# Side-chain swaps in a nanobody directed at Homalodisca lysozyme

The target is lysozyme from Homalodisca.

Target sequence: MVPDGIDVTCLNETVDWSKVKAAGIKFAIARATQGANFVDNKFVENFNGMKSNGIKAGAYHYLEADQSVDRQVARIQVTLKKVDFDATNDVLAIVLEERFGPPIPPDVIADNLQGVLTALEKAYKKLYIYCNPNYWEEKVSWKKYDFSQYNLWITSLTNFAASPTIPTTWKDKGHVWWQYSMSGTVDGVVGFVHVNKSK

Starting nanobody, numbered sequentially along the chain: QVQLQESGGGLVQPGGSLRLSCAASGSTFSIIRMGWYRQDPGKGRELVALIASPSRTLYAGSVKGRFTISRDNAKNTVYLEMSSLKPEDTAVYYCNAYATGADTDAEQFWGQGTQVTVSS

Here is the predicted structure of the unmutated complex.
């Protein structure tokens, strides 16, 4: 099965985006930022590589739910200004996953996530939430807000399933992107790459 | 501020296996990636393996296929599974974290190191 899209960070080293396009990849998303202070030093190169090769482009922010909403939003916005980010058509995703370290209380996670999304939704039209279904369901106080208003980029690493597991929040709406493997191989990317399928 | 404690080093015969552990504490920081470096006497530290969330890894060519890096978030611990060990793998192995605080730029943090000796 040929992947529809890939997601990358600086750990994918230098990506040959012309080969990625030639391999049939239709969309890609690169990490831009993490928390209040980290900027991925390959973001600009990766995002421009997507754009110049006609690959549908996206950026993601890795959420640190115990860090300031305003500072994370500012970091996202400053970083996206380094590229020609199309606020209407390019994807901006907020990546939520279990962090390295002590767990963050479920209410704190939900409040921080909603705060960041509320600040961004005035400017950015394609806002996605990335999550795995079990973490979302069990460790986030998702009932506190209507997160179904944002598109779902689900990670559900299935061996043989035809479709991802969908969290309750998106039961009726479904997903838009499915990260189905972290061990894909795509011409133009050295080593394993995260691979995705669009709905 | 991130404190790293390695363990699991020791003496092993060629072809043998070891598992290194690195426990992280002082978790008020955002950890961007963790990894292992090694150092021969009188030389600089060289990369062995890196791991970032979500489980994204990178290996030095000399260890690819023999070493596996992993993490256990519940234990706040990163592991390096070393197999098919060779005398040239003899080194002090250092755990590294690349992390940022809410108000600071990202910086590297290092453990004290653990000796791995592969006897010839």
């Amino acid at each position: 099965m040929v992947p529809d899209g890939i997601d990358v960070t600086c750990l994918n080293e230098t990506v040959d985006w012309s080969k990625v396009k030639a391999a049939g990849i239709k969309f890609a998303i690169a990490r831009a930022t993490q928390g209040a202070n980290f900027v991925d030093n390959k973001f600009v190169e990766n995002f421009n590589g997507m754009k110049s090769n006609g690959i549908k482009a996206g950026a993601y922010h890795y959420l640190e739910a115990d860090q300031s909403v305003d500072r994370q939003v500012a970091r996202i916005q400053v970083t996206l200004k380094k590229v020609d980010f199309d606020a209407t058509n390019d994807v901006l995703a907020i990546v939520l996953e279990e962090r390295f370290g002590p767990p963050i209380p479920p209410d704190v996670i939900a409040d921080n996530l909603q705060g960041v999304l509320t600040a961004l939704e005035k400017a950015y039209k394609k806002l996605y939430i990335y999550c795995n279904p079990n973490y979302w369901e069990e460790k986030v106080s998702w009932k506190k807000y209507d997160f179904s208003q944002y598109n779902l980029w689900i990670t559900s690493l299935t061996n043989f399933a035809a479709s991802p597991t969908i969290p309750t929040t998106w039961k009726d709406k479904g997903h838009v992107w499915w990260q189905y493997s972290m061990s894909g191989t795509v011409d133009g990317v050295v080593g394993f790459v995260h691979v995705n399928k669009s709905k | 501020q991130v404190q790293l404690q390695e363990s699991g080093g020791g003496l092993v015969q060629p072809g043998g296996s070891l598992r290194l552990s690195c426990a992280a504490s002082g978790s008020t920081f955002s950890i961007i990636r963790m990894g292992w470096y090694r150092q021969d006497p009188g030389k600089g530290r060289e990369l062995v393996a890196l791991i970032a969330s979500p489980s994204r890894t990178l290996y030095a060519g000399s260890v690819k296929g023999r070493f596996t890096i992993s993490r256990d978030n519940a234990k706040n611990t990163v592991y390096l599974e070393m197999s098919s060990l060779k005398p040239e793998d003899t080194a002090v192995y250092y755990c590294n974290a690349y992390a940022t605080g809410a108000d600071t730029d990202a910086e590297q943090f290092w453990g004290q190191g653990t000796q791995v000796t592969v006897s010839s």

Every structure and outcome here is a computational prediction, not a laboratory measurement.

## The binder's loops and the target's Leu11, Gln34, Asn37 and Phe38

Here S30G and G101A together lower predicted binding sharply against the starting design, which serves as the reference. The binder's Ser30, in CDR1, hydrogen-bonds to the target's Gln34 and Glu64, while its Gly101, in CDR3, bonds through the backbone to the target's Asn37. The mutant has no reliably modelled position on the target. A lost hydroxyl or a less accommodating CDR3 backbone could be responsible, but the paired swaps cannot be separated.

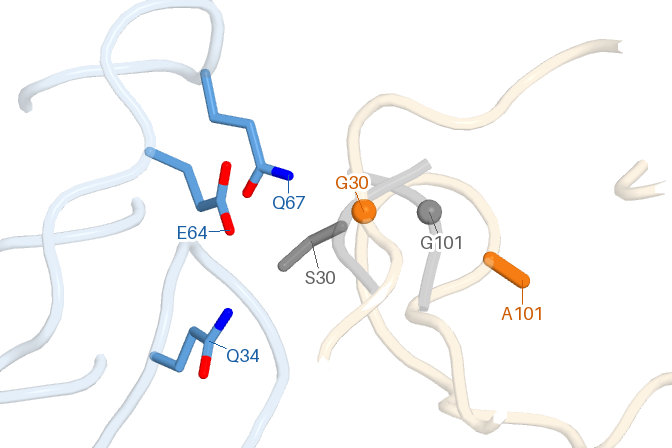
S30G and G101A laid onto the earlier pose near the target's Gln34, Glu64 and Gln67, with old side chains gray, new ones orange and target residues blue. Here and below, any dashes link polar atoms that lie close in one sampled model; the description keeps to bonds found in a majority of the models.

Swap in L50H and the binder is predicted to end up weaker. Both side chains at this CDR2 position only graze the target's Leu11, but the mutant loses contacts elsewhere, between its Pro54 and the target's His194 and between its Thr100 and the target's Asn37. A polar ring may suit this hydrophobic spot less well than leucine.

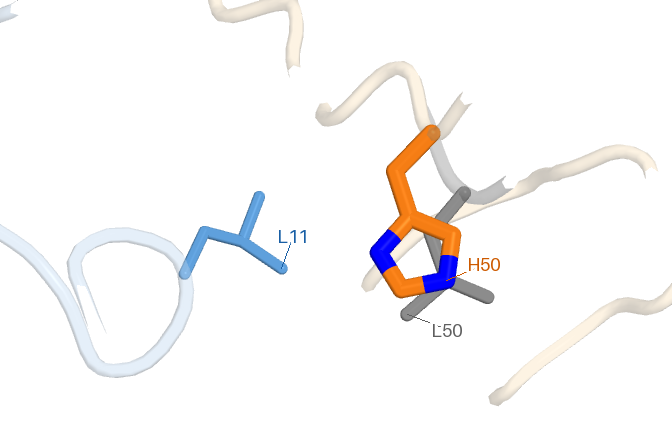
L50H beside the target's Leu11.

The Y98W mutant looks like a worse binder than the reference in the prediction. Tyrosine and tryptophan at this CDR3 position both rest against the target's Phe38. The larger ring finds no new partner, and the contacts do not explain the decline.

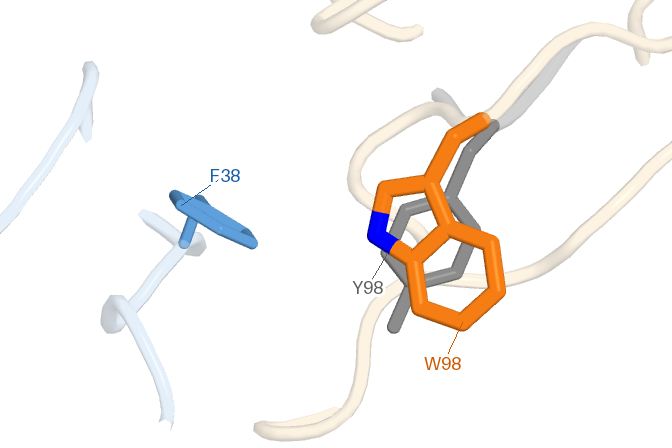
Y98W beside the target's Phe38.

The combined I31G and T104E change hurts computed binding badly. In the reference, the binder's Ile31 lies against the target's Phe100 and makes a backbone hydrogen bond to its Gln34, while the binder's Thr104 bonds through its backbone to the target's Asn37. The mutant cannot be placed with confidence. Losing hydrophobic cover for Phe100 is a plausible cause, although the added charge in CDR3 may also matter.

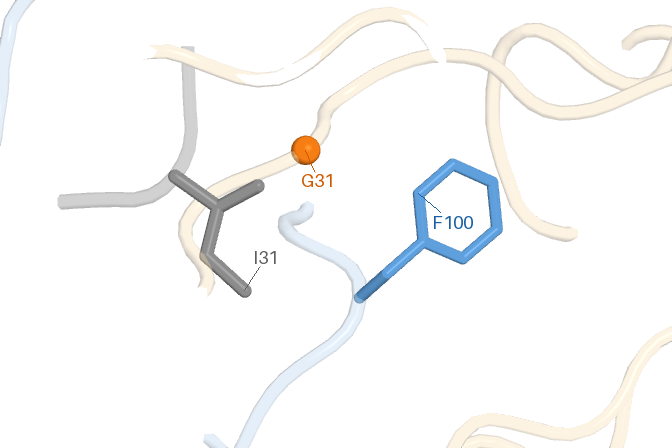
I31G beside the target's Phe100.

With T100Y in place, the binder is predicted to underperform the reference by a wide margin. Its Thr100, in CDR3, sits against the target's Asn37, and tyrosine there leaves the binding arrangement uncertain. The ring may be too large for a site where neighbouring CDR3 residues approach Asn37 closely with their backbone.

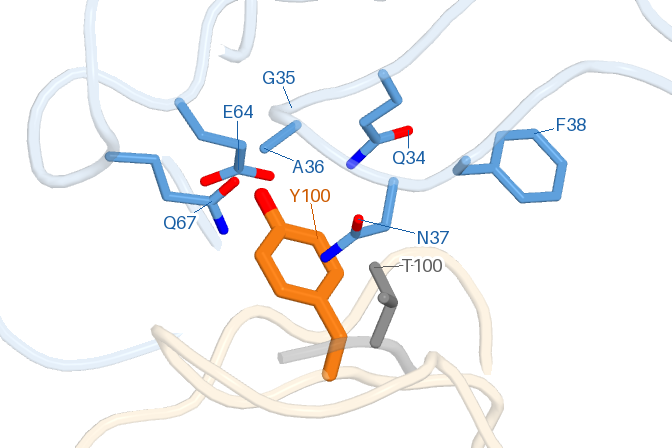
T100Y laid onto the earlier pose among target residues including Gln34, Asn37 and Phe38.

Here S30N lowers predicted binding steeply. The hydrogen bonds from the binder's Ser30 to the target's Gln34 and Glu64 give way to a complex with no dependable geometry. Asparagine can also form hydrogen bonds, so polarity alone seems insufficient, and the short reach of the serine hydroxyl may be what fits.

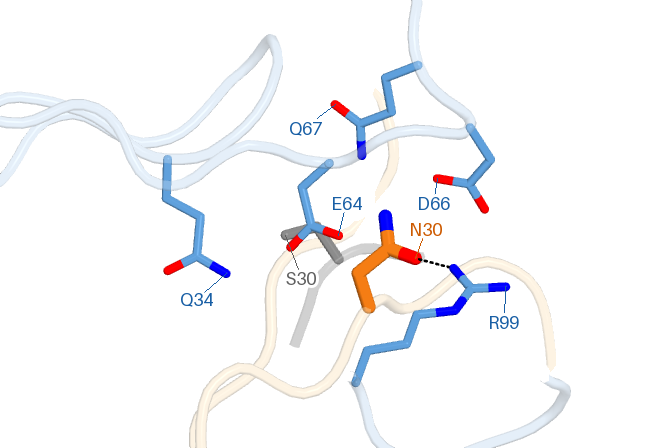
S30N near the target's Gln34, Glu64 and Gln67.

Swap in I31N and I32T and the binder is expected to end up far weaker. In the reference, its Ile31 covers the target's Phe100 and its Ile32 lies against the target's Gln34 and Phe38. No convincing pose emerges for the mutant. Both swaps put polar groups beside aromatic rings, which probably costs hydrophobic packing, though the share of each is unknown.

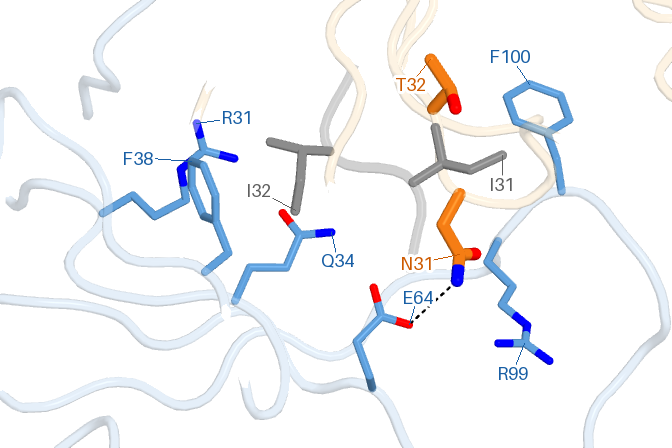
I31N and I32T near the target's Gln34, Phe38 and Phe100.

## CDR2 and the target's N-terminal segment

The R56Q mutant looks like a better binder in the prediction, and it becomes the reference. The binder's Arg56, in CDR2, forms a salt bridge with the target's Asp7, bonds to the Asp7 backbone, Asn12 and His194, and touches Val8 and Thr9. Glutamine gives up the salt bridge and the Val8 and Asn12 contacts, but keeps the bonds to the Asp7 backbone and His194, stays against Thr9 and reaches Leu11.

Nearby, the binder's Pro54, Ser55 and Leu58 gain contacts with the target's Tyr130, Met182 and Glu13, respectively, while its Thr100 leaves the target's Asn37. The shorter, neutral side chain may let CDR2 settle more closely, outweighing the lost charge pair.

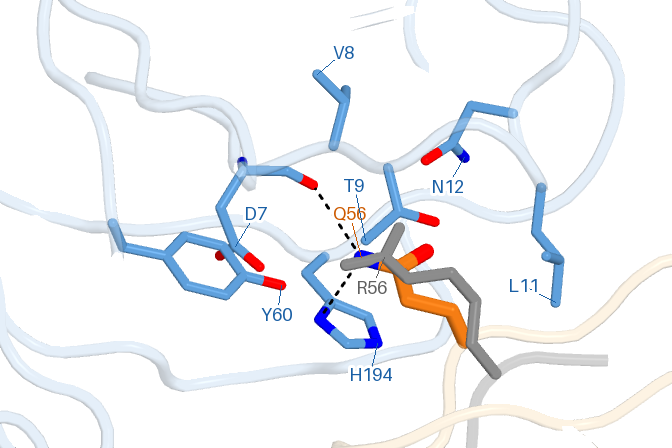
R56Q among target residues including Asp7, Thr9, Leu11 and His194.

The combined Q56R and A102P change hurts predicted binding severely. The restored arginine turns from the target's Asp7 to bond with its Tyr60 and pair with its Glu97, still touching His194. In CDR3, the binder's Ala102 has a backbone hydrogen bond to the target's Arg71, whereas proline holds no lasting contact. Arginine at 56 carried a smaller penalty in the starting design, so proline, with its rigid ring and no amide hydrogen, probably adds to the loss.

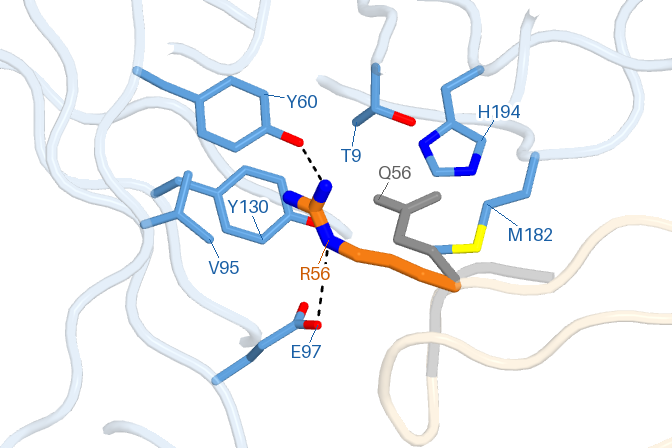
Q56R with the old binder laid onto the new pose, near the target's Tyr60, Glu97 and His194.

## CDR1 and its neighbouring loops

With T28N in place, the binder falls far short of the reference in computed binding. Its Thr28, in CDR1, only brushes the target's Asp66 and Arg99, and asparagine keeps no steady contact. Such slight contacts do not explain so large a loss, though an effect on the loop's shape is possible.

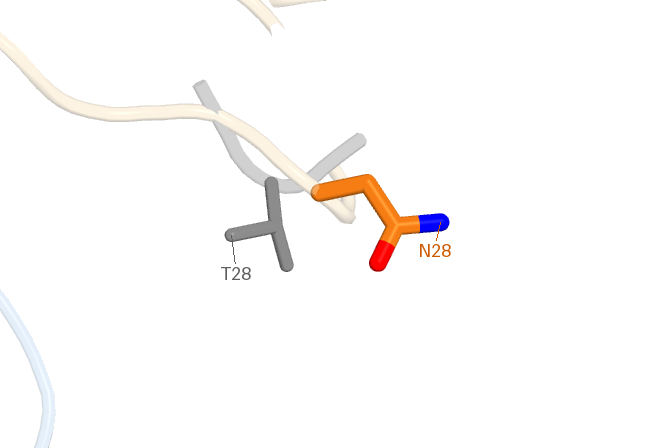
T28N with the old binder laid onto the new pose and no target residue close enough to be drawn.

Here I32H greatly lowers predicted binding. The binder's Ile32 fits against the target's Gln34 and Phe38, and the histidine mutant has no trustworthy placement. A flat, polar ring seems a poor substitute for a branched hydrocarbon at this site.

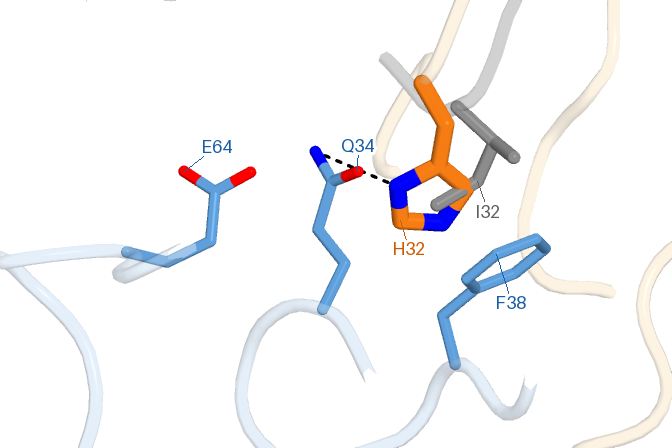
I32H near the target's Gln34, Phe38 and Glu64.

Swap in I31Y and A102M and the binder is modelled as much weaker. The swaps enlarge both the binder's Ile31, which meets the target's Phe100 and Gln34, and its Ala102, whose backbone bonds to the target's Arg71. The resulting complex is too uncertain to supply contacts. Crowding at either site is conceivable, and neither swap can be singled out.

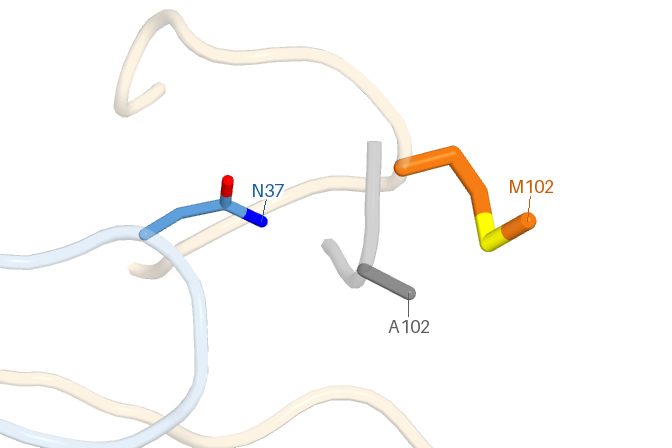
A102M laid onto the earlier pose near the target's Asn37.

The mutant carrying T28Y and A52R looks far worse than the reference in predicted binding. Tyrosine at 28 has no steady partner, where threonine lightly touches the target's Asp66 and Arg99. In CDR2, Ala52 rests on the target's Leu11, but arginine instead pairs with the target's Glu97, bonds to its Tyr130 and Gln179 and touches its Met182. These contacts belong to a different pose, so they do not simply add to the existing interface. Either swap could drive the loss.

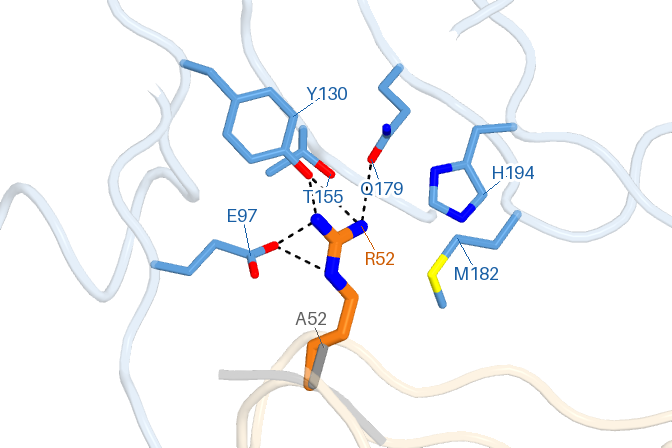
A52R with the old binder laid onto the new pose, near the target's Glu97, Tyr130, Gln179 and Met182.

The I32R change hurts predicted binding. The binder again adopts a different pose, exchanging the isoleucine's contacts with the target's Gln34 and Phe38 for contact with its Tyr62 and a salt bridge to its Glu97. The new arginine also lies close to the target's Arg31, and repulsion between the like charges may offset that bridge.

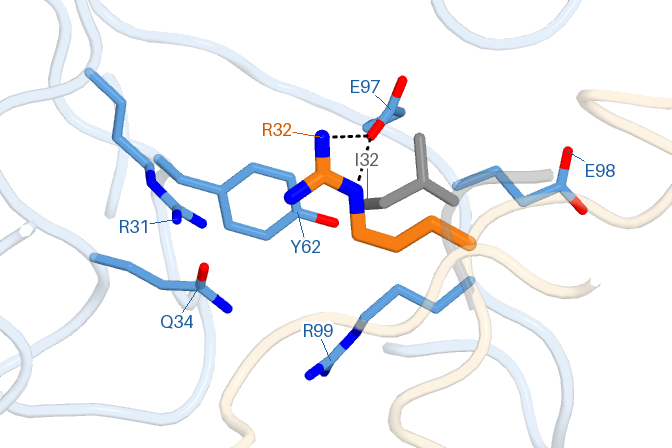
I32R with the old binder laid onto the new pose, near the target's Arg31, Tyr62 and Glu97.

With I32N in place, the binder is expected to trail the reference by a long way. Packing against the target's Gln34 and Phe38 gives way to an unresolved pose. Asparagine is close to isoleucine in size, which suggests, alongside the histidine and arginine mutants, that this position needs hydrophobic character.

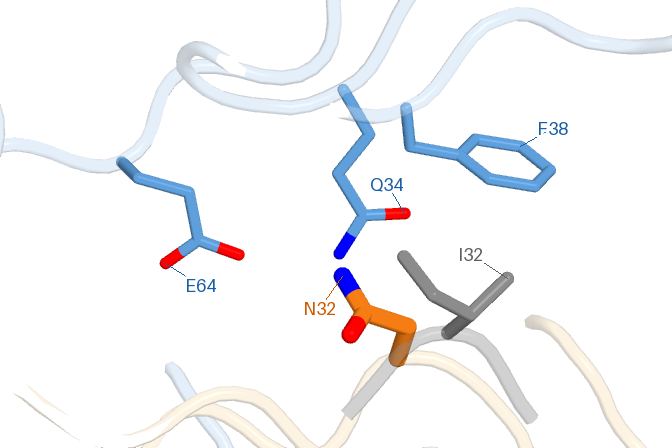
I32N laid onto the earlier pose near the target's Gln34, Phe38 and Glu64.

## The target's Leu11, Tyr62 and His194

Here R33F and S53V together raise predicted binding, and the mutant becomes the reference. In CDR1, Arg33 scarcely reaches the target's Leu11, whereas phenylalanine settles against it. In CDR2, valine gives up the hydrogen bond from Ser53 to the target's Glu97, but stays against the target's Tyr62 and makes a backbone bond to its Arg31.

The binder's Pro54 shifts from the target's Tyr130 to Tyr62, and the binder's framework Arg71 gains a salt bridge with the target's Glu97. Both swaps offer nonpolar surface to hydrophobic partners, a likely source of the gain, but neither is tested alone.

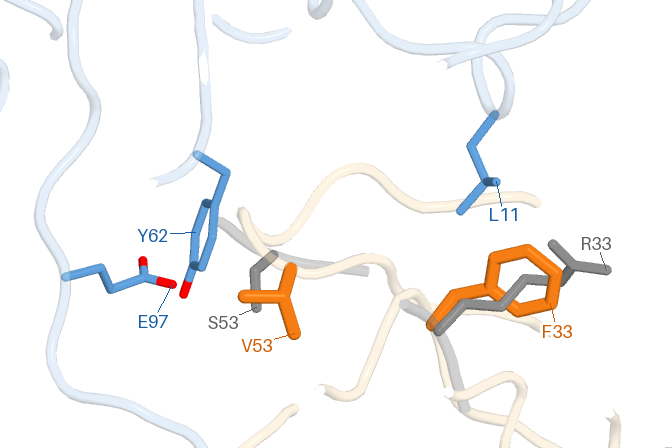
R33F and S53V near the target's Leu11, Tyr62 and Glu97.

Swap in S55G and the binder is predicted to end up stronger, so this swap is also kept. The binder's Ser55 touches the target's Met182 and makes a backbone hydrogen bond to its His194. Glycine retains only that bond, and the binder's Asn73 also loses contact with the target's Arg99. The contacts do not explain the gain, although glycine may relieve strain in the CDR2 turn.

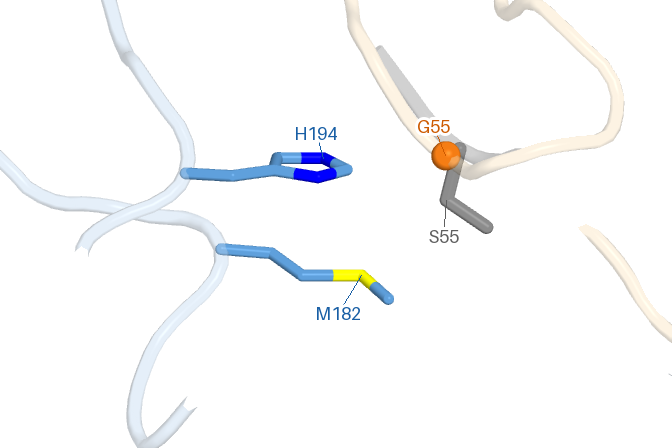
S55G near the target's Met182 and His194.

## The assembled interface

The best design carries R33F, S53V, S55G and R56Q. It has a confidently modelled interface and is predicted to bind far better than the start.

Final sequence: QVQLQESGGGLVQPGGSLRLSCAASGSTFSIIFMGWYRQDPGKGRELVALIAVPGQTLYAGSVKGRFTISRDNAKNTVYLEMSSLKPEDTAVYYCNAYATGADTDAEQFWGQGTQVTVSS

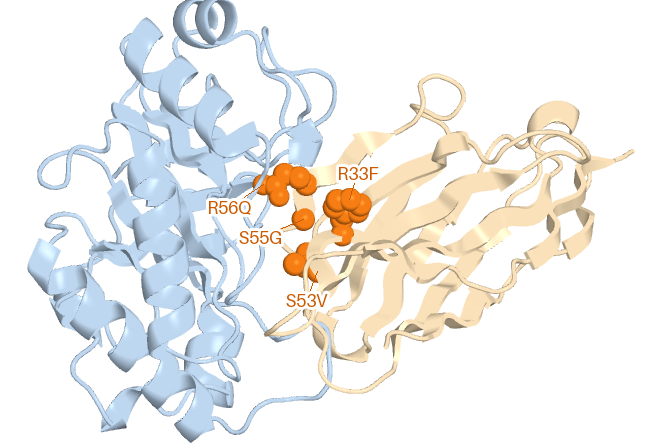
The final complex, with the target pale blue, the binder pale orange and the side chains that differ from the start shown as orange spheres.

The predictions favor nonpolar cover for the target's hydrophobic residues. The binder's Ile31, Met34, Val53 and Val78 gather around the target's Phe100, and its Ile32 meets Phe38. The binder's Phe33, Leu50, Ala52 and Leu58 surround the target's Leu11, while its Val53 and Pro54 lie against Tyr62.

Polar contacts appear to depend on fit. The favored choices are serine at binder position 30, now bonding to the target's Glu64 and Gln67, and glycine at 55 with neutral glutamine at 56, facing the target's His194 and Asp7. In the framework, the binder's Arg71 pairs with the target's Glu97, and its Asn73 and Asn76 bond to the target's backbone, though these positions are not varied. In CDR3, the binder's Asp103 pairs with the target's Arg71, and the backbone at 102 and 104 bonds to that arginine and to the target's Asn37, respectively.

The predictions disfavor polar or charged replacements for the binder's Ile32, histidine at 50, larger rings at 98 and 100, asparagine at 28 or 30, and probably proline at 102. They also give no support to long arginines whose new salt bridges come with displaced contacts or a changed pose.